Designing a minibinder against a Zixibacteria nitroreductase

The target is a nitroreductase from a candidate division Zixibacteria bacterium, possibly one domain of the full protein.

Target sequence: MEFFEVIKKRRSIRAYKVGKVIPDEILFRILESARLAPSASNLQPWKFIIIRDSRLKTDIAKLCKGRMWIADASAVIAGVATRPDYRMGSGQEAFRIDIATAFAHMTLTANNESLGCCWIGSFSADECKKLLGIPDQYPLVGFLTVGYPDEIPGPKERKSMEEIVCYDRWAE

Starting binder, 68 residues: NPRLVREYRAEIALLRQFMPDQYADFKADVAESGGKMTVADLEEQIYYDQKGLRRAIAKTQAKLKAAQ

Computed backbone of the complex, before any changes:
């Protein structure tokens, strides 16, 4: 698929075909795209837990505000920060940006393979970490559902280029 | 199996607790977003959440029937 067509077609998928398994080769390409993502100072402050077990996906979905469609995804990928203390020169915590960058790589790679994804940011963090065995010092940043779409939502409204871009200096 | 029956009944009850009162939850969610989420976006999220919950409840009800 042409790269920009992937960008244009990507949707947040919240309805998956049940029982479809992502071939290992495709899953590897998705994970490789996360491994190759840029990160602040190349610290690569991430670890990904690939959840394919049906019982565990069901338990995660309950902890994600009861969004049970999460359990229908072929895989649920937890993004865990392994260097939460690093701050960039701007004062910003790097790990949230770096996990988001890796998730974006995985999302586009999955969509190029005709899969769909959804980022999950609403969950009971302490309970999810206990369930997954994540040490207390490492933040769980989010989940990415990955699977074969059963429904693909229509295009979302986008702000105009003029609303989101200005040149040289801040302008309304 | 009495243990499985109790387990499945408890799961159905839990899943029903996540099923929003669509009208009341919809109003609250729009108000809490401060106008940052469109009505259409919120309706879409509710649609998928409810669809997933209905399917999960139906699946567990089938297991309950088989265990009785």
């Amino acid at each position: 698929m042409e790269f920009f067509e992937v960008i244009k077609k990507r949707r947040s998928i919240r309805a998956y075909k049940v029982g479809k398994v992502i071939p290992d080769e495709i899953l590897f390409r998705i994970l490789e795209s996360a491994r190759l993502a840029p990160s602040a100072s190349n610290l690569q402050p991430w670890k990904f837990i690939i959840i394919r077990d049906s019982r565990l996906k069901t338990d995660i979905a309950k902890l994600c505000k009861g969004r049970m469609w999460i359990a229908d995804a072929s895989a649920v990928i937890a993004g865990v920060a392994t260097r939460p203390d690093y701050r960039m020169g701007s004062g910003q915590e790097a790990f949230r940006i770096d996990i988001a960058t890796a998730f974006a790589h995985m999302t586009l790679t999955a969509n190029n393979e005709s899969l769909g994804c959804c980022w999950i940011g609403s969950f009971s963090a302490d309970e999810c970490k206990k369930l997954l065995g994540i040490p207390d010092q490492y933040p769980l940043v989010g989940f990415l559902t990955v699977g074969y779409p059963d429904e693909i939502p229509g295009p979302k409204e986008r702000k105009s280029m003029e609303e989101i871009v200005c040149y040289d200096r801040w302008a309304e | 199996n009495p243990r499985l029956v109790r387990e499945y009944r408890a799961e159905i009850a839990l899943l029903r607790q996540f099923m929003p009162d669509q009208y009341a939850d919809f109003k609250a969610d729009v108000a809490e977003s401060g106008g940052k989420m469109t009505v259409a976006d919120l309706e879409e999220q509710i649609y998928y959440d409810q669809k997933g919950l209905r399917r999960a409840i139906a699946k567990t009800q089938a297991k309950l029937k088989a265990a009785q």

The binder rests two helices on the target. From helix 1, Glu11 pairs with target Lys62, Leu15 lies against target Met68, and Phe18 covers target Lys65 and Gly66. From helix 2, Asp41 and Glu44 pair with target Lys156, while Tyr47, Tyr48 and Lys51 gather around target Glu151. Farther along, Asp49 meets target Arg67 and Trp69, Leu53 and Ala56 touch target Met68, and Arg55 reaches target Val18 and Asp72.

Every structure and outcome here is computed, and none is measured. Each mutant is built on and compared with the baseline, the best design up to that point. Substitutions are always in the binder.

Mutant 1. What does arginine do in place of Lys59, a helix 2 residue with no lasting target contact? Prediction: Affinity is higher in the model, and this mutant becomes the baseline. Arg59 forms a salt bridge with target Asp72, probably helped by its longer reach and broad charged tip. Binder Arg55 gains a hydrogen bond to the backbone of target Tyr16 and a salt bridge with target Asp150, while Glu11 packs less against target Lys62.

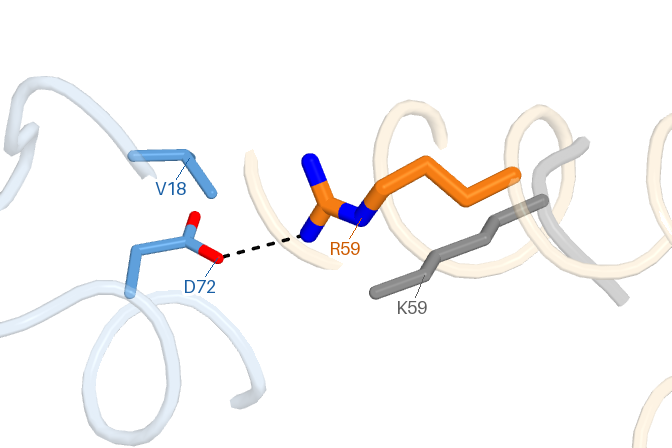
Arginine in place of Lys59 near target Val18 and Asp72, with the old side chain gray, the new one orange and target residues blue. The close-ups each come from a single predicted structure, whose polar contacts are dashed; the discussion ignores those that don't recur across predictions.

Mutant 2. On helix 2, Tyr47 touches and hydrogen-bonds to target Glu151, and Tyr48 lies against target Arg14, Ala15 and Glu151. What follows from histidine in place of Tyr47 and glutamate in place of Tyr48? Prediction: The mutant is far less likely to bind, by the model, which cannot place it reliably. Losing two large rings and putting a negative charge near target Glu151 could both hurt, but their effects are not separated.

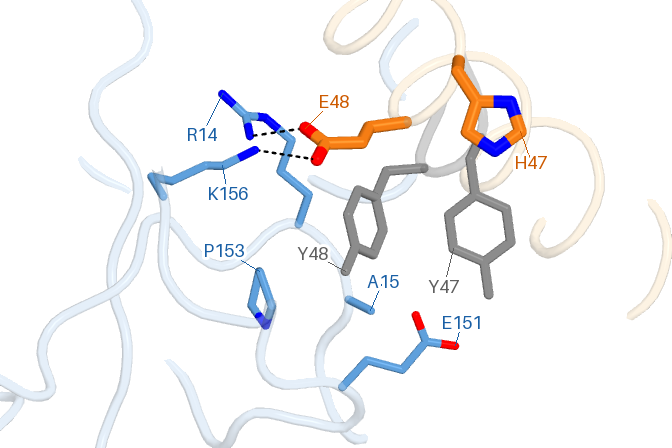
Histidine in place of Tyr47 and glutamate in place of Tyr48, with target Arg14, Ala15, Glu151, Pro153 and Lys156.

Mutant 3. How does phenylalanine fare in place of Tyr48, removing only the hydroxyl from the ring that meets target Arg14, Ala15 and Glu151? Prediction: Computed affinity is about the same, and the baseline keeps tyrosine. Phe48 holds those contacts and adds target Pro153, while binder Lys51 picks up target Ala15 and Asp150. The hydroxyl appears dispensable.

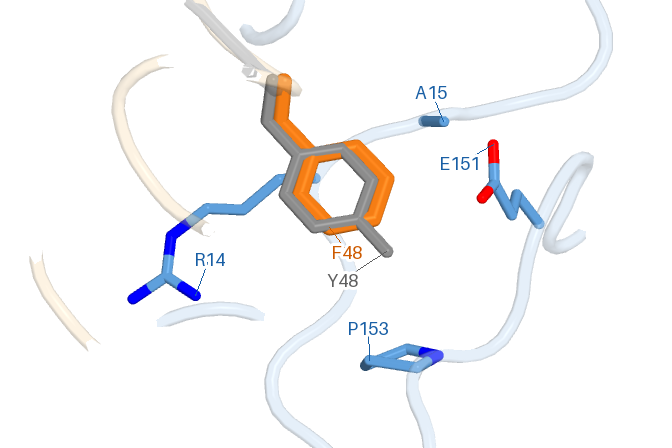
Phenylalanine in place of Tyr48, with target Arg14, Ala15, Glu151 and Pro153.

Mutant 4. Phe26 on helix 1 only grazes target Arg67, and Leu53 on helix 2 rests on target Met68. What happens with tyrosine in place of Phe26 and valine in place of Leu53? Prediction: The modelled complex is about as stable as before, so the baseline stands. Tyr26 has no persistent target contact, and Val53 still reaches target Met68. Binder Lys51 gains target Ala15, while Phe18 loses target Lys65. Both substitutions are conservative, which may explain the tolerance.

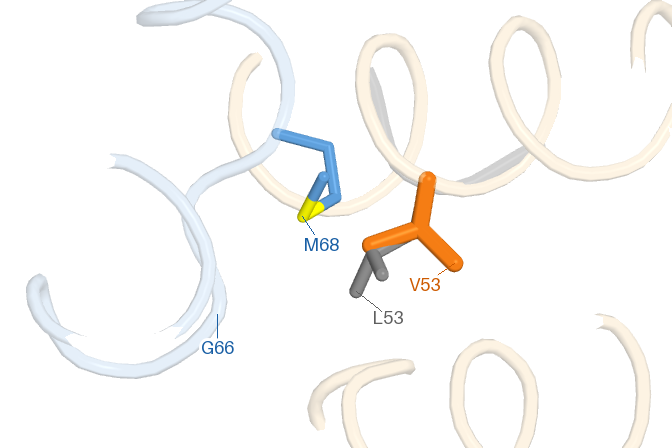
Valine in place of Leu53, with target Gly66 and Met68.

Mutant 5. Asp25 on helix 1 lies against target Lys65, and Tyr48 against target Arg14, Ala15 and Glu151. What comes of leucine in place of Asp25 and asparagine in place of Tyr48? Prediction: The pair is predicted to destabilize the complex severely, leaving no dependable arrangement. One substitution removes an acid beside a lysine and the other removes a broad packing surface. This mutant alone cannot divide the blame.

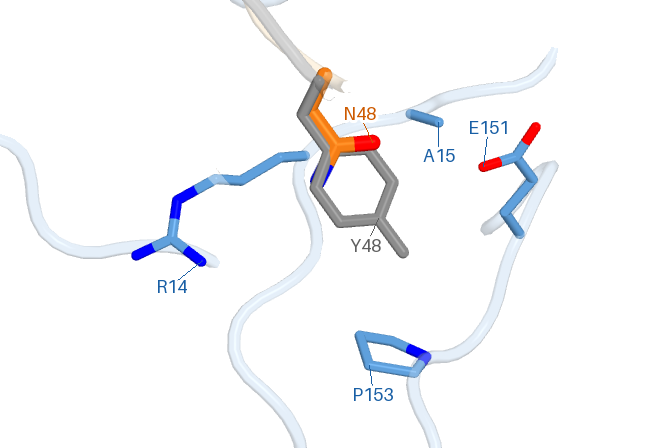
Asparagine in place of Tyr48, with target Arg14, Ala15, Glu151 and Pro153.

Mutant 6. Asp49 on helix 2 packs and forms a salt bridge with target Arg67 and hydrogen-bonds to target Trp69. What does glutamate do in place of Asp49, together with phenylalanine in place of its neighbor Tyr48? Prediction: The mutant is predicted to bind more weakly and is set aside. Phe48 sits as in mutant 3, where it was neutral, so suspicion falls on Glu49. It keeps target Arg67 but loses the bond to Trp69, suggesting that the shorter aspartate is the length that serves both.

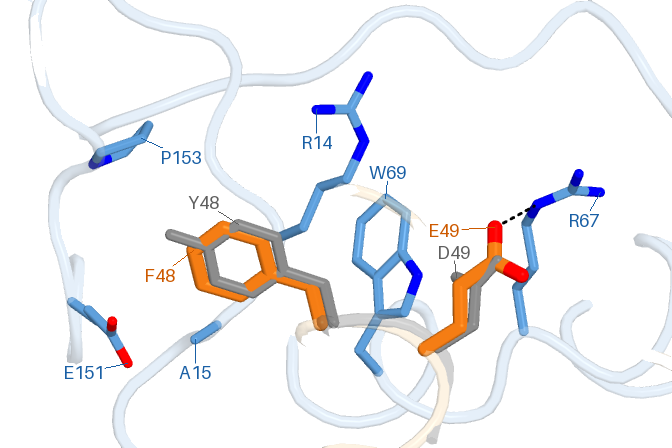
Phenylalanine in place of Tyr48 and glutamate in place of Asp49, with target Arg14, Ala15, Arg67, Trp69, Glu151 and Pro153.

Mutant 7. In the baseline, Phe18 on helix 1 covers target Lys62, Lys65 and Gly66. What is the effect of asparagine in place of Phe18? Prediction: Modelled affinity is lower, and phenylalanine stays. Asn18 makes no sustained contact, and binder Leu14 also leaves target Lys62. A small amide probably cannot replace a ring lying across the lysines' hydrocarbon stems and the exposed glycine backbone.

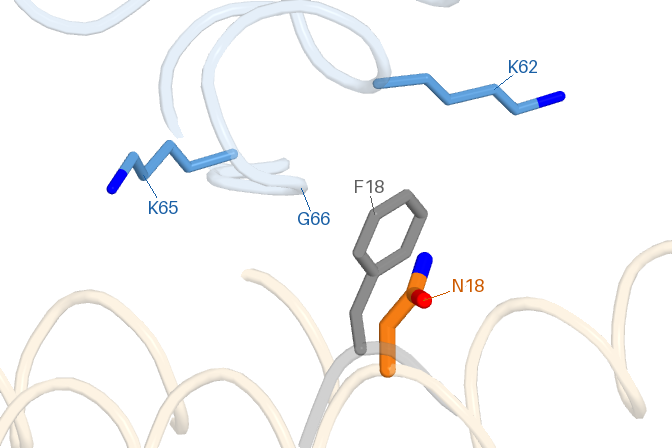
Asparagine in place of Phe18, with target Lys62, Lys65 and Gly66.

Mutant 8. What about asparagine in place of Tyr48 on its own, at the patch formed by target Arg14, Ala15 and Glu151? Prediction: By the model, binding is much less likely, and no trustworthy placement emerges. This substitution is enough to account for mutant 5, leaving the effect of Leu25 unknown. Since phenylalanine is tolerated here, the loss of the ring is the likely cause.

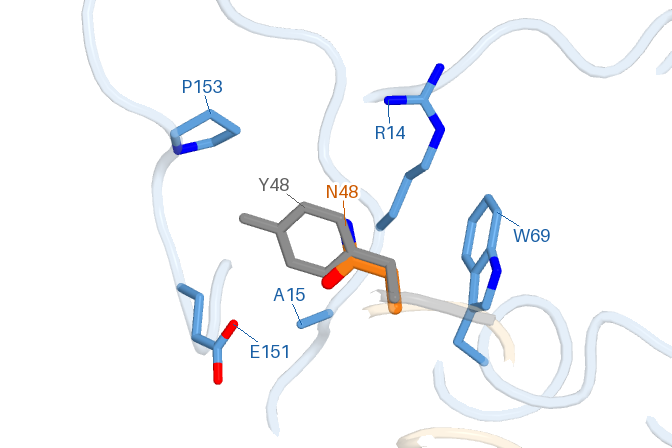
Asparagine in place of Tyr48, with target Arg14, Ala15, Trp69, Glu151 and Pro153.

Mutant 9. How does aspartate fare in place of Phe18, the ring over target Lys62, Lys65 and Gly66? Prediction: The mutant is predicted to bind far more weakly, and its position on the target becomes uncertain. Nearby lysines do not guarantee that an acid will suit. Like asparagine, aspartate gives up the ring's packing, and it may also pay for shedding water from its charge.

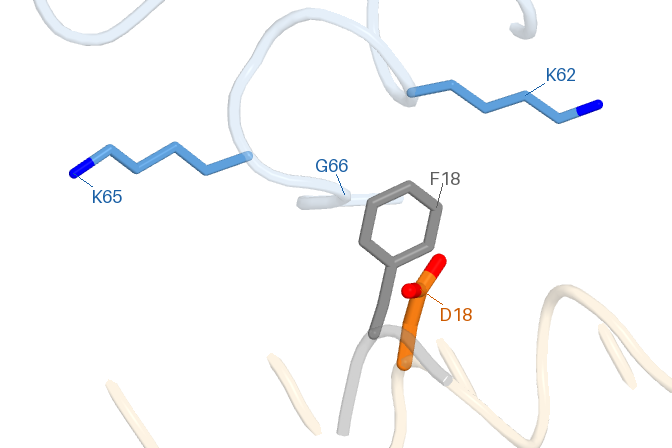
Aspartate in place of Phe18, with target Lys62, Lys65 and Gly66.

Mutant 10. Arg59 pairs with target Asp72. What happens with leucine in place of Arg59? Prediction: The substitution is predicted to destabilize the complex, so arginine remains. Leu59 has no stable partner on the target. Binder Arg55 loses its links to target Tyr16 and Asp150, and Phe18 slips off target Lys62. Arg59 seems to help seat its neighbor as well as supplying a salt bridge.

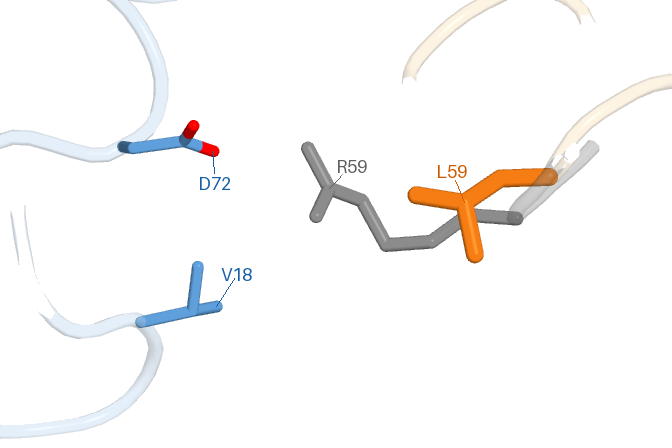
Leucine in place of Arg59, with target Val18 and Asp72.

Mutant 11. What does glycine do in place of Tyr48, whose side chain rests on target Arg14, Ala15 and Glu151? Prediction: Computed affinity is far lower, with no credible docked structure. Glycine leaves nothing to cover the patch and may also loosen helix 2. The result fits the need for a ring suggested by asparagine.

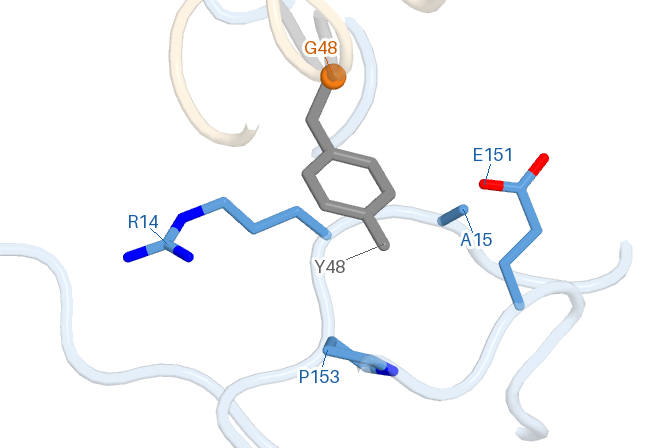
Glycine in place of Tyr48, with target Arg14, Ala15, Glu151 and Pro153.

Mutant 12. On helix 2, Arg55 bonds to the backbone of target Tyr16 and pairs with target Asp72 and Asp150, while Ala56 touches target Met68. What follows from threonine in place of Arg55 and leucine in place of Ala56? Prediction: The mutant is much less likely to bind, by the model, and settles into no reliable position. Threonine lacks arginine's reach and charge, and leucine may crowd target Met68. Either or both could be responsible.

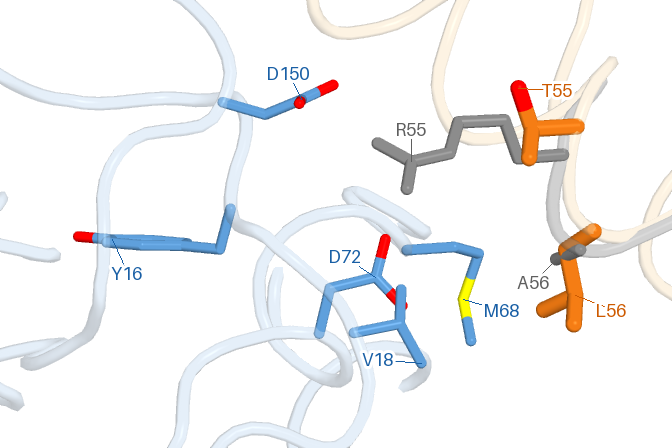
Threonine in place of Arg55 and leucine in place of Ala56, with target Tyr16, Val18, Met68, Asp72 and Asp150.

Mutant 13. Asp49 holds target Arg67 and Trp69, and Arg59 holds target Asp72. What comes of serine in place of Asp49 and isoleucine in place of Arg59? Prediction: Weaker binding is predicted, and the baseline is kept. Ser49 only brushes its two partners, and Ile59 keeps no regular contact. Binder Arg55 again loses target Tyr16 and Asp150, although Gln22 gains a hydrogen bond to the backbone of target Lys65. The two lost salt bridges are a plausible cause, in unknown proportions.

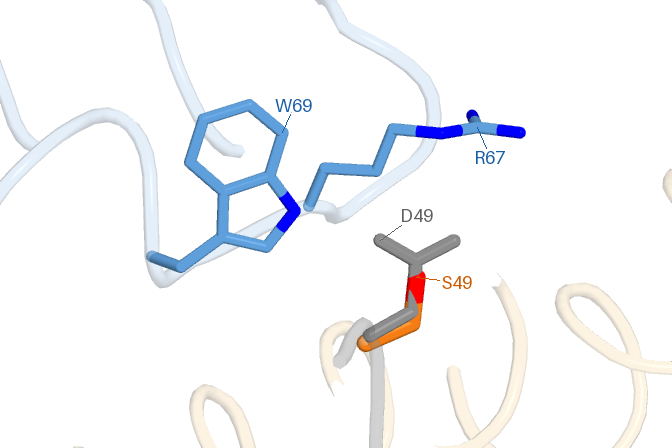
Serine in place of Asp49, with target Arg67 and Trp69.

Mutant 14. Ile46 on helix 2 has no lasting target contact, while Tyr48 meets target Arg14, Ala15 and Glu151. What happens with leucine in place of Ile46 and phenylalanine in place of Tyr48? Prediction: The mutant is predicted to bind far more tightly and becomes the baseline. Phe48 keeps the same partners, and Leu46 stays off the target. Binder Gln22 bonds to the backbone of target Lys65, Met37 reaches target Glu157, and Glu44 packs against target Pro153. Meanwhile Tyr47 leaves target Glu151, and Leu53 leaves target Met68. Phe48 alone was neutral, which points to Leu46 or the combination. Leucine favors helices more than isoleucine does and may adjust the binder's own packing, but direct contacts do not explain the gain.

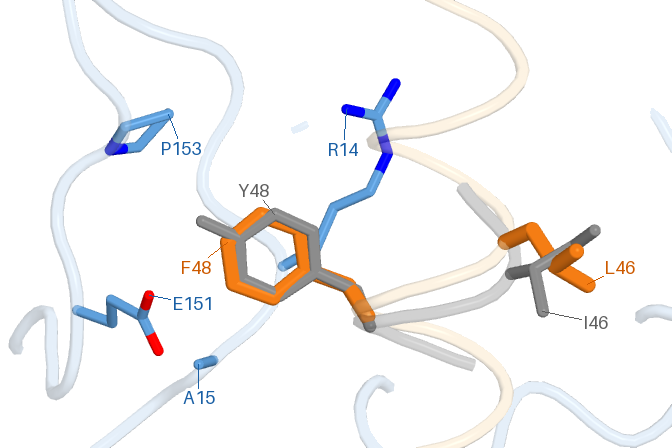
Leucine in place of Ile46 and phenylalanine in place of Tyr48, with target Arg14, Ala15, Glu151 and Pro153.

Mutant 15. Glu11 on helix 1 pairs with target Lys62, and Asp41 on helix 2 with target Lys156. What is the effect of arginine in place of Glu11 and asparagine in place of Asp41? Prediction: Modelled affinity is much lower, and the binder cannot be placed with confidence. Reversing one charge and neutralizing another presumably breaks both salt bridges, though neither substitution is tested alone.

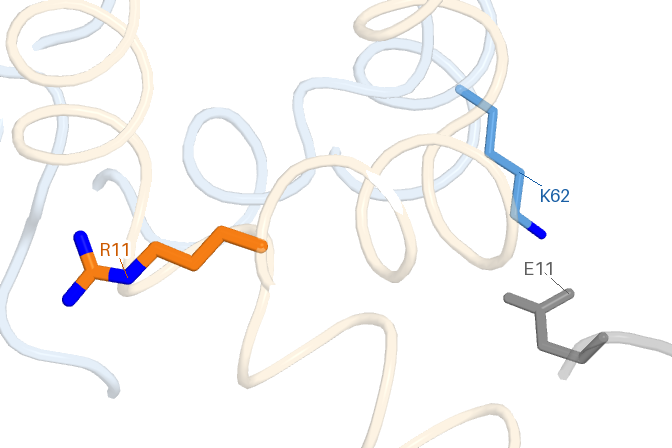
Arginine in place of Glu11 near target Lys62, with the mutant laid onto the earlier design's pose.

Mutant 16. With Leu46 present, what does tyrosine do in place of Phe48, the ring against target Arg14, Ala15 and Glu151? Prediction: Computed affinity is essentially unchanged, and the baseline keeps phenylalanine. Tyr48 makes the same contacts, though binder Glu44 no longer packs against target Pro153. Either ring serves, so Leu46 is the likely source of the gain in mutant 14.

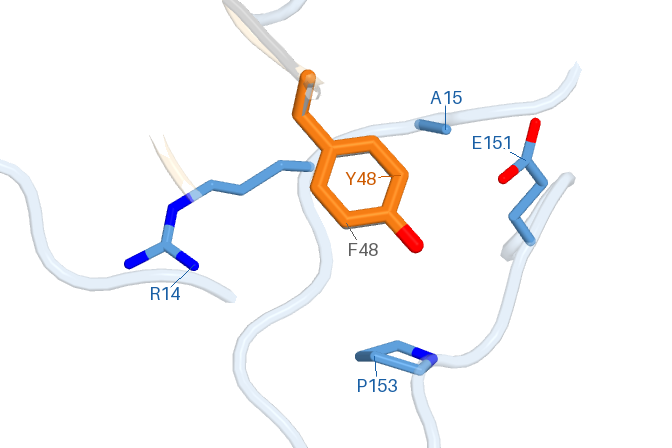
Tyrosine in place of Phe48, with target Arg14, Ala15, Glu151 and Pro153.

Mutant 17. On helix 1, Gln22 hydrogen-bonds to the backbone of target Lys65 and Gly66, and Asp25 forms a salt bridge with that lysine. What follows from aspartate in place of Gln22 and tryptophan in place of Asp25? Prediction: The pair is predicted to destabilize the complex greatly and is dropped. Neither new residue holds onto the target. Binder Met37, Glu44 and Gln45 lose their packing against target Glu157, Pro153 and Arg14, respectively, while Tyr47 regains target Glu151 and Lys51 pairs with target Asp150. Releasing the loop at target Lys65 may shift the whole binder, but the two substitutions are not separated.

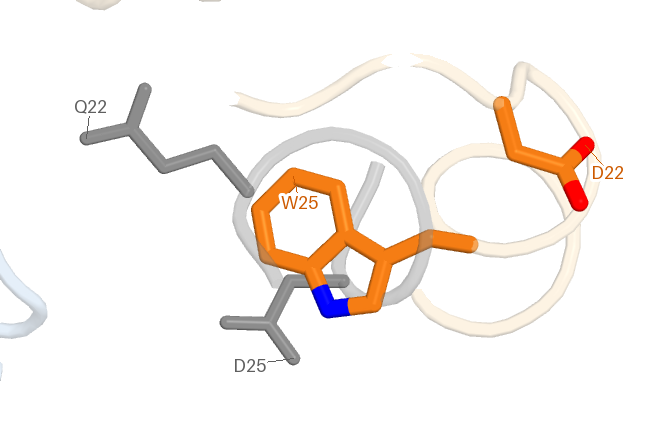
Aspartate in place of Gln22 and tryptophan in place of Asp25, with the old binder laid onto the new pose and no target residue close enough to draw.

Mutant 18. Glu44 on helix 2 lies against target Pro153 and pairs with target Lys156. How does leucine fare in place of Glu44? Prediction: The mutant is about as likely to bind, by the model, and the baseline is unchanged. Leu44 only skims both residues. This salt bridge seems expendable, perhaps because binder Asp41 also serves target Lys156.

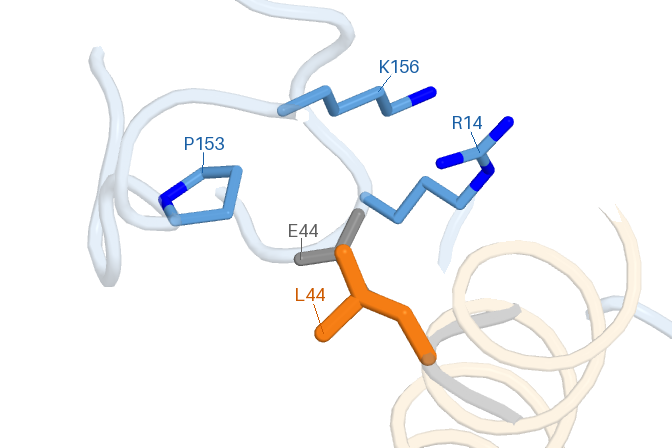
Leucine in place of Glu44, with target Arg14, Pro153 and Lys156.

The best design overall is mutant 14, carrying leucine in place of Ile46, phenylalanine in place of Tyr48 and arginine in place of Lys59. It is predicted to bind far more tightly than the starting design, with a confidently modelled interface.

Final binder: NPRLVREYRAEIALLRQFMPDQYADFKADVAESGGKMTVADLEEQLYFDQKGLRRAIARTQAKLKAAQ

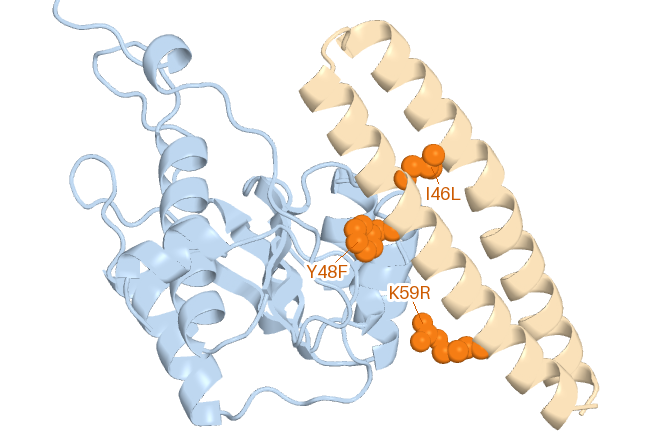
The whole final complex, with the target pale blue, the binder pale orange and side chains that differ from the start as orange spheres.

What does this target want from a binder? The predictions favor two aromatic anchors: phenylalanine or tyrosine at binder position 48, against target Arg14, Ala15 and Glu151, and phenylalanine at 18, across target Lys62, Lys65 and Gly66. They also favor particular charged side chains: arginine at 59 for target Asp72, and aspartate at 49 for target Arg67 and Trp69. At 46, leucine is preferred to isoleucine despite making no lasting target contact.

Evidence from paired substitutions, which is less specific, supports keeping binder Glu11 and Asp41 opposite target Lys62 and Lys156, Gln22 and Asp25 beside target Lys65, and Arg55 and Ala56 by target Asp150 and Met68. Binder positions 26, 44 and 53 tolerate the replacements tried. The predictions argue against small or polar replacements for either ring, a longer acid at 49, and a hydrophobic residue at 59.